Engineer: The target is a signal recognition particle protein from Alphaproteobacteria, possibly a single domain of it: MRWLVPLLLCTYATAGAAQDLKSMTLANELGSVLASEELCDLSYNQSAIAAFIEKRVKADDLGFATNLRMMTAGQEFQLKGISASSKTAHCAQIRRVAKAYGFVS

The starting design is an antibody Fv: VH: QVQLVQSGAEVKKPGASVKVSCKASGYTYTNYAIHWVRQAPGQGLEWMGRILFKDGATKYAPRLQDRVTMTRDTSTSTVYMELSSLRSEDTAVYYCARTFHRLENYWGQGTTVTVSS VL: DVVMTQSPLSLPVTLGQPASISCKSSQSVNPYLLSNTLNWFQQRPGQSPRRLIYEISKRDSGVPDRFSGSGSGTDFTLKISRVEAEDVGVYYCMQKLNHRWTFGQGTRLEIK

Predicted starting complex, target first:
Amino acid sequence: MRWLVPLLLCTYATAGAAQDLKSMTLANELGSVLASEELCDLSYNQSAIAAFIEKRVKADDLGFATNLRMMTAGQEFQLKGISASSKTAHCAQIRRVAKAYGFVS
Amino acid sequence: QVQLVQSGAEVKKPGASVKVSCKASGYTYTNYAIHWVRQAPGQGLEWMGRILFKDGATKYAPRLQDRVTMTRDTSTSTVYMELSSLRSEDTAVYYCARTFHRLENYWGQGTTVTVSS
Amino acid sequence: DVVMTQSPLSLPVTLGQPASISCKSSQSVNPYLLSNTLNWFQQRPGQSPRRLIYEISKRDSGVPDRFSGSGSGTDFTLKISRVEAEDVGVYYCMQKLNHRWTFGQGTRLEIK
């Protein structure tokens, strides 16, 4: 009796990795702003941040919170050693962006 | 490798002021915060406030804001906490803690301040 | 004003047995925010506090894996899977919110 060994082509569901480039770009941009809160002596409105995320991040984007924490950590590391003039320029921009995001009034 | 060395023990009378120092050594970064936390005998930890070392910006606990002042000397990498109008309930160990977000959490050895008549 | 409530305040434990410490906050912790986060500290007798756990569940450098943190919203737990003699001390939860620190009352862990 001959047996046939079927060639098992594993078709993985490539249901398009749920993580898109826009989600990762948002995590990086938001991570930079969040990493700068203490450095720039800002106090962000907690509910405004939650609303910003709710509006722009899809409910089924389960990786966003992890990506955001990772991007924020990377920015914190880079900011640790910046010069006084670089801090001044950076925080001037962060204040503008935080206001545009509604995190500060 | 970061070390925080605090000034020595103090004995004060009620109504006096005390100034405790906290000197950072072992590293040259200046983008950090120094927090002050005190602990009365047999009691828990009480946050007093913090100072951003680079620009001197402060936030104080509301209970203490009328009596506490934090300053820094950038040339010596030293932060000072001054508490005025001392009372017996201010008897405590005073800790400084250096932070930079989640990356750093270093504590000084503590400074005992005793307020007694 | 944040109020942090720990239980129990005194925790006698047999060596090698698990321990669990509860912490409740009057203000919700937001998992997206580093400026609103929950930490755990250990203070051994006669020593300065030491950070054990940051961001609810992340162990600090050099912290043994028998320590774990969990929770969400307002309710948080520190667990020690097997208590060792060196674990004697006082444990504090702390919420960082808008650059302010609020500590729980502390839980004194003792070997019975």

How does it sit on the target?

Analyst: It covers several helices and neighbouring loops. Numbering each chain sequentially, heavy Asn31 hydrogen-bonds to the backbone of target Leu79, Lys80 and Ile82. Heavy CDR-H2 forms salt bridges with target Asp41 and Lys87, and CDR-H3 lies across target Glu38, Glu76 and Lys80. The light chain meets target Glu37, Glu38 and Gln46, with light Tyr32 against a hydrophobic patch around target Ile53 and Leu68. All the structures and outcomes here come from computation, not from experiment.

Engineer: What does heavy p.Lys54Ser, in CDR-H2, do?

Analyst: It ranks better than the start and becomes the incumbent, the design that subsequent substitutions build on. The lysine only skims target Ile82, Ser83, Ala84 and Lys87, whereas serine hydrogen-bonds to Lys87. Replacing a positive charge beside a target lysine with a small polar partner plausibly helps. Heavy Lys59 also gains a salt bridge to target Asp41.

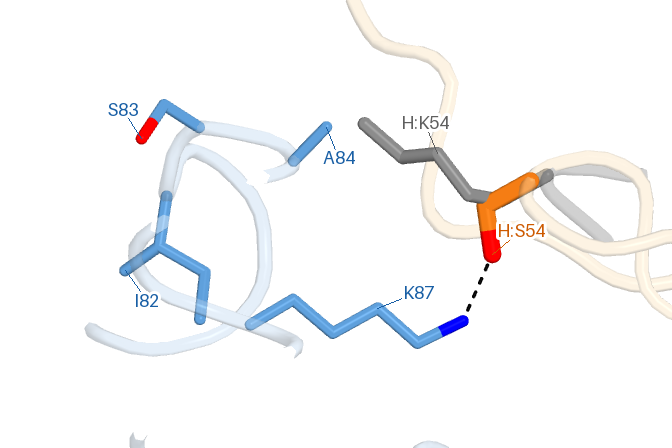
Heavy p.Lys54Ser, with the old side chain in gray, the new one in orange, and target Ile82, Ser83, Ala84 and Lys87 in blue. These views use one predicted model apiece and draw its polar contacts as dashes; the text goes by what most predictions agree on, which may be fewer bonds.

Engineer: And heavy p.Arg50Asn, in the same loop?

Analyst: That is a predicted loss, so the incumbent stays. Arginine forms a salt bridge with target Asp41, while asparagine makes no lasting contact with the target. It probably lacks both the reach and the charge to serve that carboxylate.

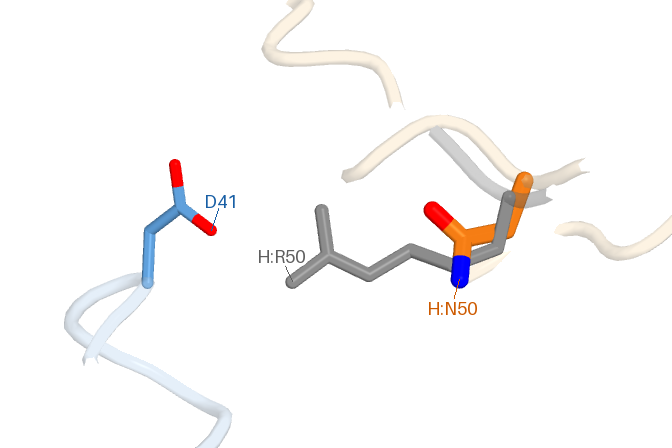
Heavy p.Arg50Asn beside target Asp41.

Engineer: How about heavy p.Asn31Glu + p.Ala57Asp, in CDR-H1 and CDR-H2?

Analyst: The design ranks far worse and is dropped. Heavy Asn31 normally rests against target Leu39 and bonds to the backbone of Leu79, Lys80 and Ile82, while heavy Ala57 grazes target Asp41. The variant cannot be placed reliably, so its contacts are unknown. Glutamate cannot donate hydrogen bonds as the amide does, and aspartate may repel Asp41, but the two effects cannot be separated.

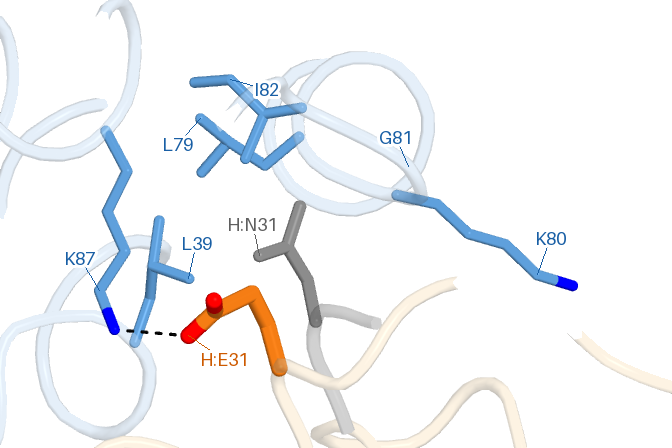
Heavy p.Asn31Glu with target Leu39, Leu79, Lys80, Gly81, Ile82 and Lys87.

Engineer: What comes of heavy p.Ala33Gly + p.Leu103Pro, in CDR-H1 and CDR-H3?

Analyst: The pair is predicted to impair binding and is not kept. Heavy Ala33 brushes target Glu38, and heavy Leu103 lies against target Glu76 and Phe77; neither replacement holds a contact. Heavy Leu52 picks up Glu38, but heavy His101 loses it, heavy Phe100 leaves target Leu79, and the heavy Lys59 bridge goes. Glycine and proline both alter backbone preferences, so either could be shifting the loops.

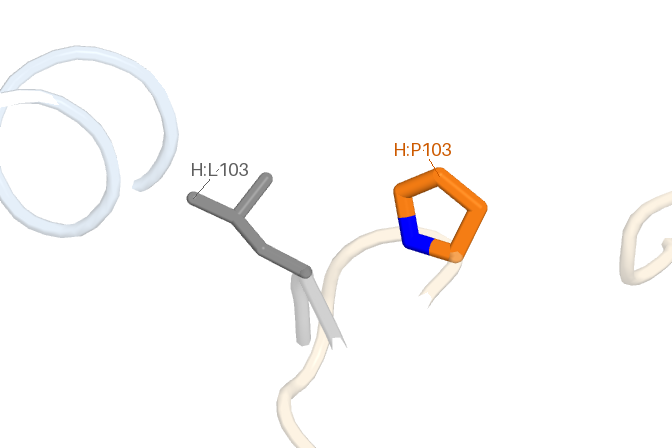
Heavy p.Leu103Pro, with the old binder overlaid on the new pose and no target residue near enough to draw.

Engineer: Take heavy p.Tyr29Ile + p.Ser54His, in CDR-H1 and CDR-H2.

Analyst: It ranks worse, and the incumbent stands. Heavy Tyr29 covers target Lys80 and Gly81, whereas isoleucine reaches only Lys80. Histidine leans on target Lys87 without serine's hydrogen bond, and the heavy Lys59 bridge is absent. The smaller covered surface, the missing bond, or both could be responsible.

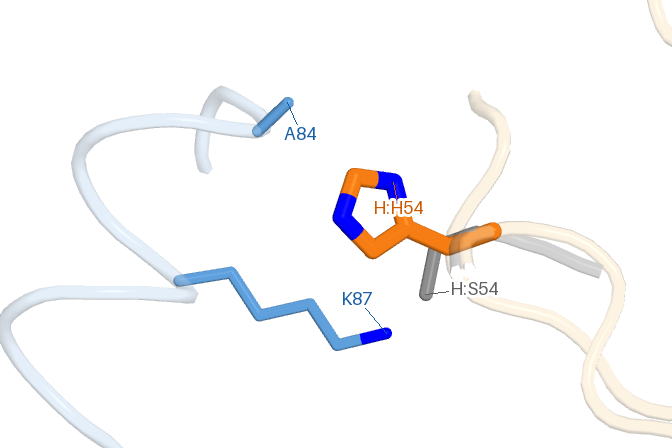
Heavy p.Ser54His near target Ala84 and Lys87.

Engineer: Where does heavy p.Leu52Tyr, in CDR-H2, land?

Analyst: It gives a predicted loss, so leucine stays. Leucine sits against target Asp41, while tyrosine lies on target Glu38 and Leu39. Light His99 shifts from target Glu37 to Asp41, and heavy Lys59 loses its bridge. The larger ring may unsettle the arrangement around Asp41.

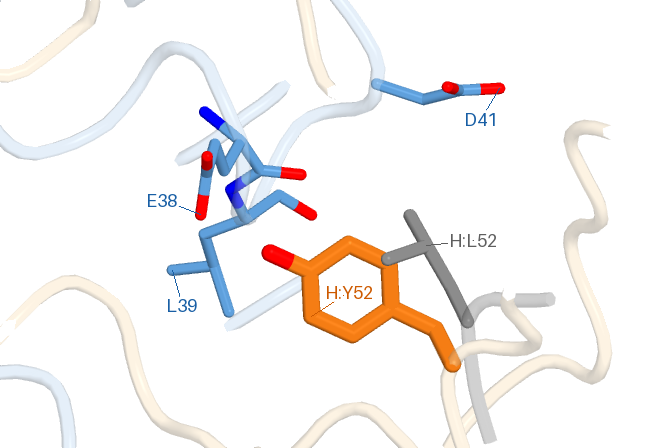
Heavy p.Leu52Tyr with target Glu38, Leu39 and Asp41.

Engineer: What about light p.Pro31Trp + p.Asn36His, both in CDR-L1?

Analyst: The design ranks about the same, and neither substitution is carried forward. Proline hardly reaches target Arg69; tryptophan makes a backbone hydrogen bond to it and rests on target Ala65. Light position 36 only grazes target Gln46 with either residue. Meanwhile, light Tyr32 trades target Ala65 for Ala50, light Leu34 leaves target Glu76, and the heavy Lys59 bridge goes. The gains and losses may simply cancel.

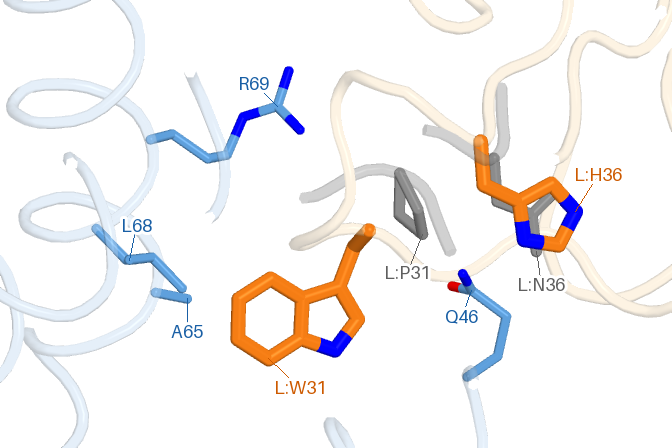
Light p.Pro31Trp + p.Asn36His with target Gln46, Ala65, Leu68 and Arg69.

Engineer: And heavy p.His101Gly, in CDR-H3?

Analyst: This is predicted to improve binding and gives a new incumbent. Histidine presses against target Glu38 and Glu76, which glycine scarcely reaches. Light His99 gains a hydrogen bond to target Ser43 and lets go of Glu37. The contacts do not clearly explain the gain, though glycine might relieve crowding or loop strain. The heavy Lys59 bridge disappears here too, so it seems dispensable.

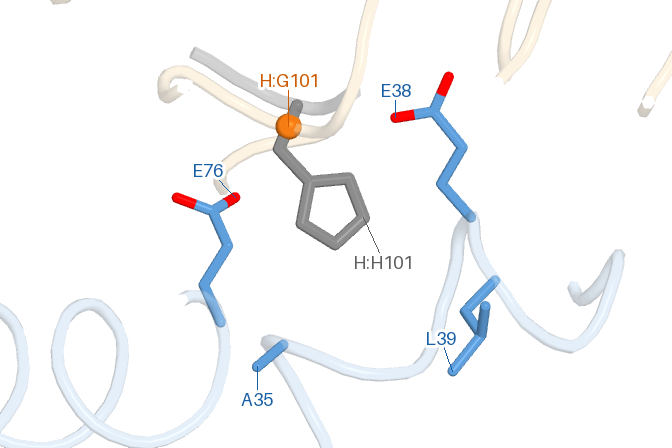
Heavy p.His101Gly among target Ala35, Glu38, Leu39 and Glu76.

Engineer: How does light p.Leu34Phe, in CDR-L1, fare?

Analyst: It is roughly level with the incumbent, which stays. Leucine contacts target Thr72, and phenylalanine adds target Ala35 and Glu76, but light His99 loses its bond to target Ser43. Extra bulk here seems to bring no net benefit.

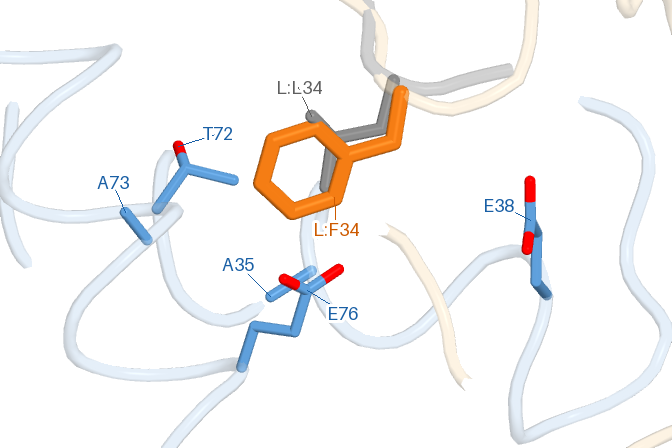
Light p.Leu34Phe with target Ala35, Glu38, Thr72, Ala73 and Glu76.

Engineer: Consider heavy p.Asn31Asp + heavy p.Phe100Leu + light p.Leu97Ile, across CDR-H1, CDR-H3 and CDR-L3.

Analyst: That is a large predicted loss, and none is kept. In the incumbent, heavy Asn31 bonds to the target backbone, heavy Phe100 lies over target Glu76, Leu79 and Lys80, and light Leu97 skims target Gln46. The variant has no trustworthy modelled position. Aspartate keeps asparagine's shape but lacks its donor group. Both designs with an acid at heavy position 31 rank far worse, which casts suspicion on that change, although neither isolates it.

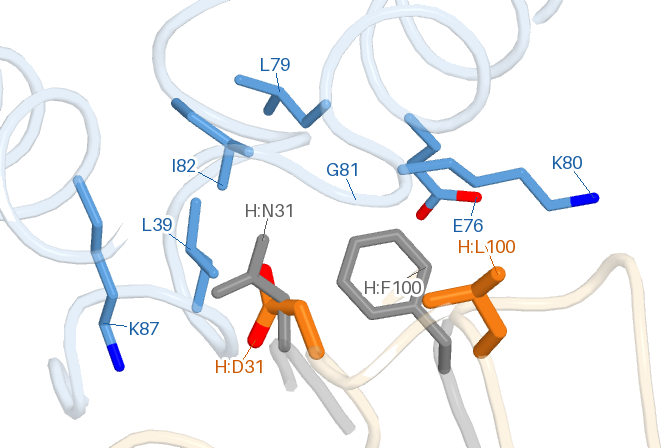
Heavy p.Asn31Asp + p.Phe100Leu with target residues including Leu39, Glu76, Leu79, Lys80 and Ile82.

Engineer: What happens with heavy p.Arg102Ser + light p.Leu33Thr, in CDR-H3 and CDR-L1?

Analyst: The design ranks better and takes over as incumbent. Arginine contacts target Ala73 and forms a salt bridge with target Glu76. Serine keeps the backbone hydrogen bond to Glu76 and replaces the bridge with a side-chain hydrogen bond. On the light chain, leucine rests on target Leu34 and Ile49, while threonine only brushes those and target Glu37 and Gln46. Smaller residues may let the loops settle more easily, but neither substitution can take the credit alone.

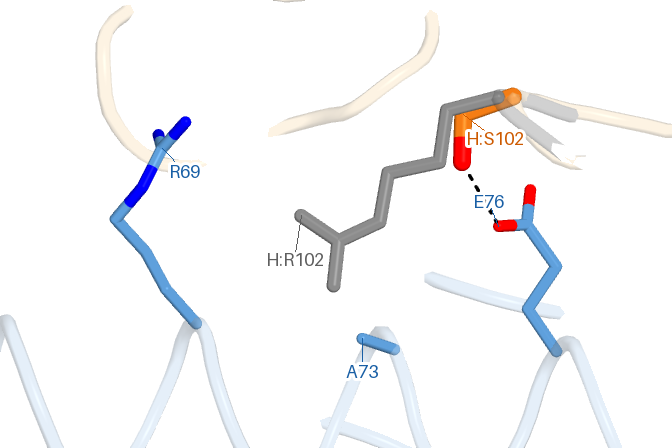
Heavy p.Arg102Ser near target Arg69, Ala73 and Glu76.

Engineer: And at the neighbouring CDR-H3 position, heavy p.Leu103Val?

Analyst: It is predicted to impair binding, so leucine remains. Leucine fits against target Glu76 and Phe77, whereas valine makes only glancing contact with them and target Lys80. Heavy Ser102 also loses its side-chain bond to Glu76. Valine is probably too short to fill this space.

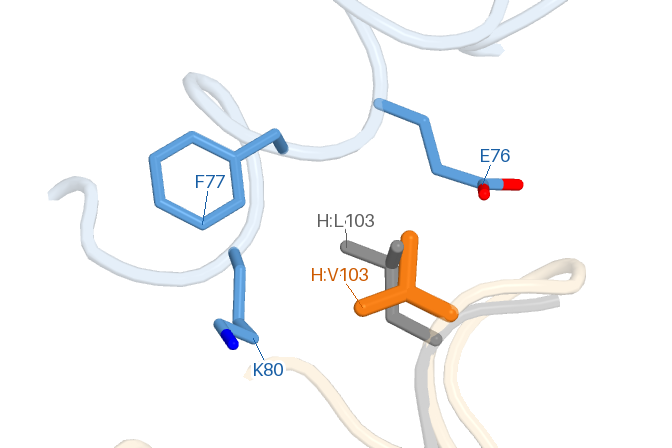
Heavy p.Leu103Val with target Glu76, Phe77 and Lys80.

Engineer: What does heavy p.Gly101Leu do in that loop?

Analyst: The ranking is essentially unchanged, and glycine stays. Leucine lies against target Glu38 and Glu76, which glycine hardly meets, but light Glu55 comes close to the like-charged Glu76. Repulsion might offset the added contact. Since leucine is tolerated, size alone is unlikely to explain why glycine outranks histidine.

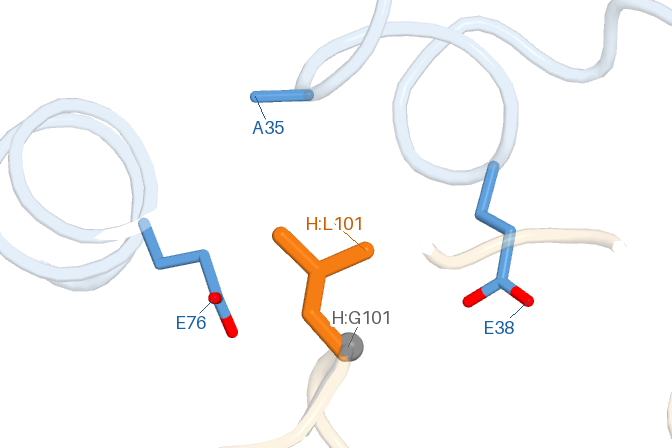
Heavy p.Gly101Leu beside target Ala35, Glu38 and Glu76.

Engineer: How about light p.Leu34Pro + p.Ser35Asn + p.Lys96Arg, in CDR-L1 and CDR-L3?

Analyst: Together they give a predicted gain, and all three join the incumbent. Proline keeps leucine's contact with target Thr72 but gives up Glu76. Asparagine preserves serine's contact and hydrogen bond with target Glu37 and adds a bond to the backbone of target Leu34. Arginine retains lysine's salt bridge to target Glu38, with less packing. Heavy Gly101 gains a backbone bond to Glu38, while heavy Ser102 loses its side-chain bond to Glu76. The new bonds or a stiffer CDR-L1 could be helping, but the individual contributions are unresolved.

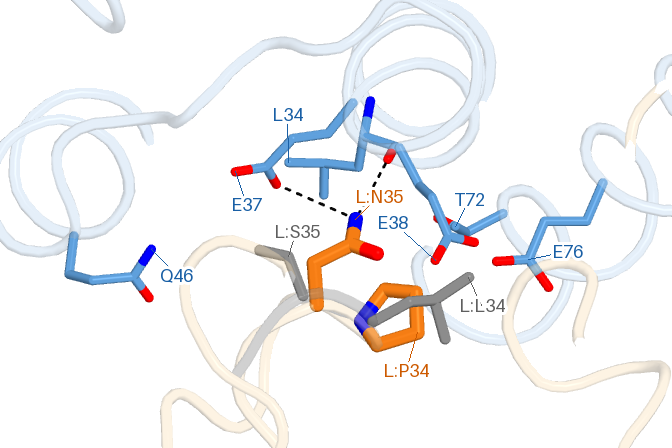
Light p.Leu34Pro + p.Ser35Asn with target Leu34, Glu37, Glu38, Gln46, Thr72 and Glu76.

Engineer: And heavy p.Ala33Lys, in CDR-H1?

Analyst: It ranks about even and is not adopted. Alanine only grazes target Glu38, while lysine forms a salt bridge with it. Light Asn35 also gains contact with Glu38, but heavy Gly101 loses its backbone bond there. The glutamate may merely be exchanging one partner for another.

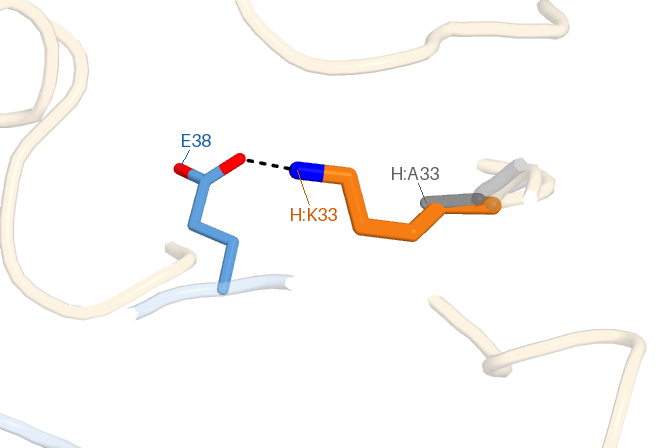
Heavy p.Ala33Lys beside target Glu38.

Engineer: Which design comes out best overall?

Analyst: The one carrying heavy p.Lys54Ser + p.His101Gly + p.Arg102Ser and light p.Leu33Thr + p.Leu34Pro + p.Ser35Asn + p.Lys96Arg. It ranks far better than the start, and its interface is predicted with confidence. Its sequence is: VH: QVQLVQSGAEVKKPGASVKVSCKASGYTYTNYAIHWVRQAPGQGLEWMGRILFSDGATKYAPRLQDRVTMTRDTSTSTVYMELSSLRSEDTAVYYCARTFGSLENYWGQGTTVTVSS VL: DVVMTQSPLSLPVTLGQPASISCKSSQSVNPYTPNNTLNWFQQRPGQSPRRLIYEISKRDSGVPDRFSGSGSGTDFTLKISRVEAEDVGVYYCMQRLNHRWTFGQGTRLEIK

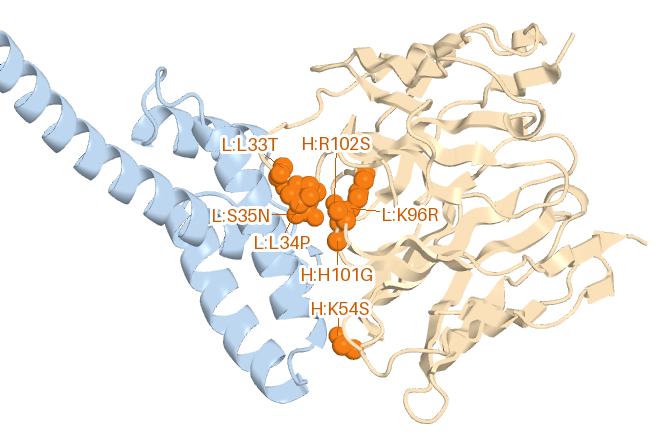
The whole final complex, with the target in pale blue, the binder in pale orange, and side chains that differ from the start as orange spheres.

Engineer: So what does this target want from a binder?

Analyst: On the heavy chain, the predictions favor a neutral amide at position 31 for the target backbone around Lys80, arginine at 50 for target Asp41, and a small hydrogen-bonding residue at 54 for target Lys87. They favor leucine at heavy 52 and 103. Heavy Tyr29, Phe100 and Glu104 surround target Lys80, though none is varied alone. Heavy 101 accepts glycine or leucine, and serine at heavy 102 is favored together with threonine at light 33.

On the light chain, the best model places aromatic Tyr32 on the hydrophobic patch and Pro34 on target Thr72. Light Asn35 bonds to target Glu37, positively charged light Arg96 pairs with target Glu38, and light His99 bonds to the target loop at Leu42 and Ser43.

The predictions argue against removing the arginine at heavy 50, shortening heavy 103, putting tyrosine at heavy 52 and, less certainly, placing an acid at heavy 31. Added bulk in CDR-L1 or another salt bridge to target Glu38 brings new contacts without a predicted gain.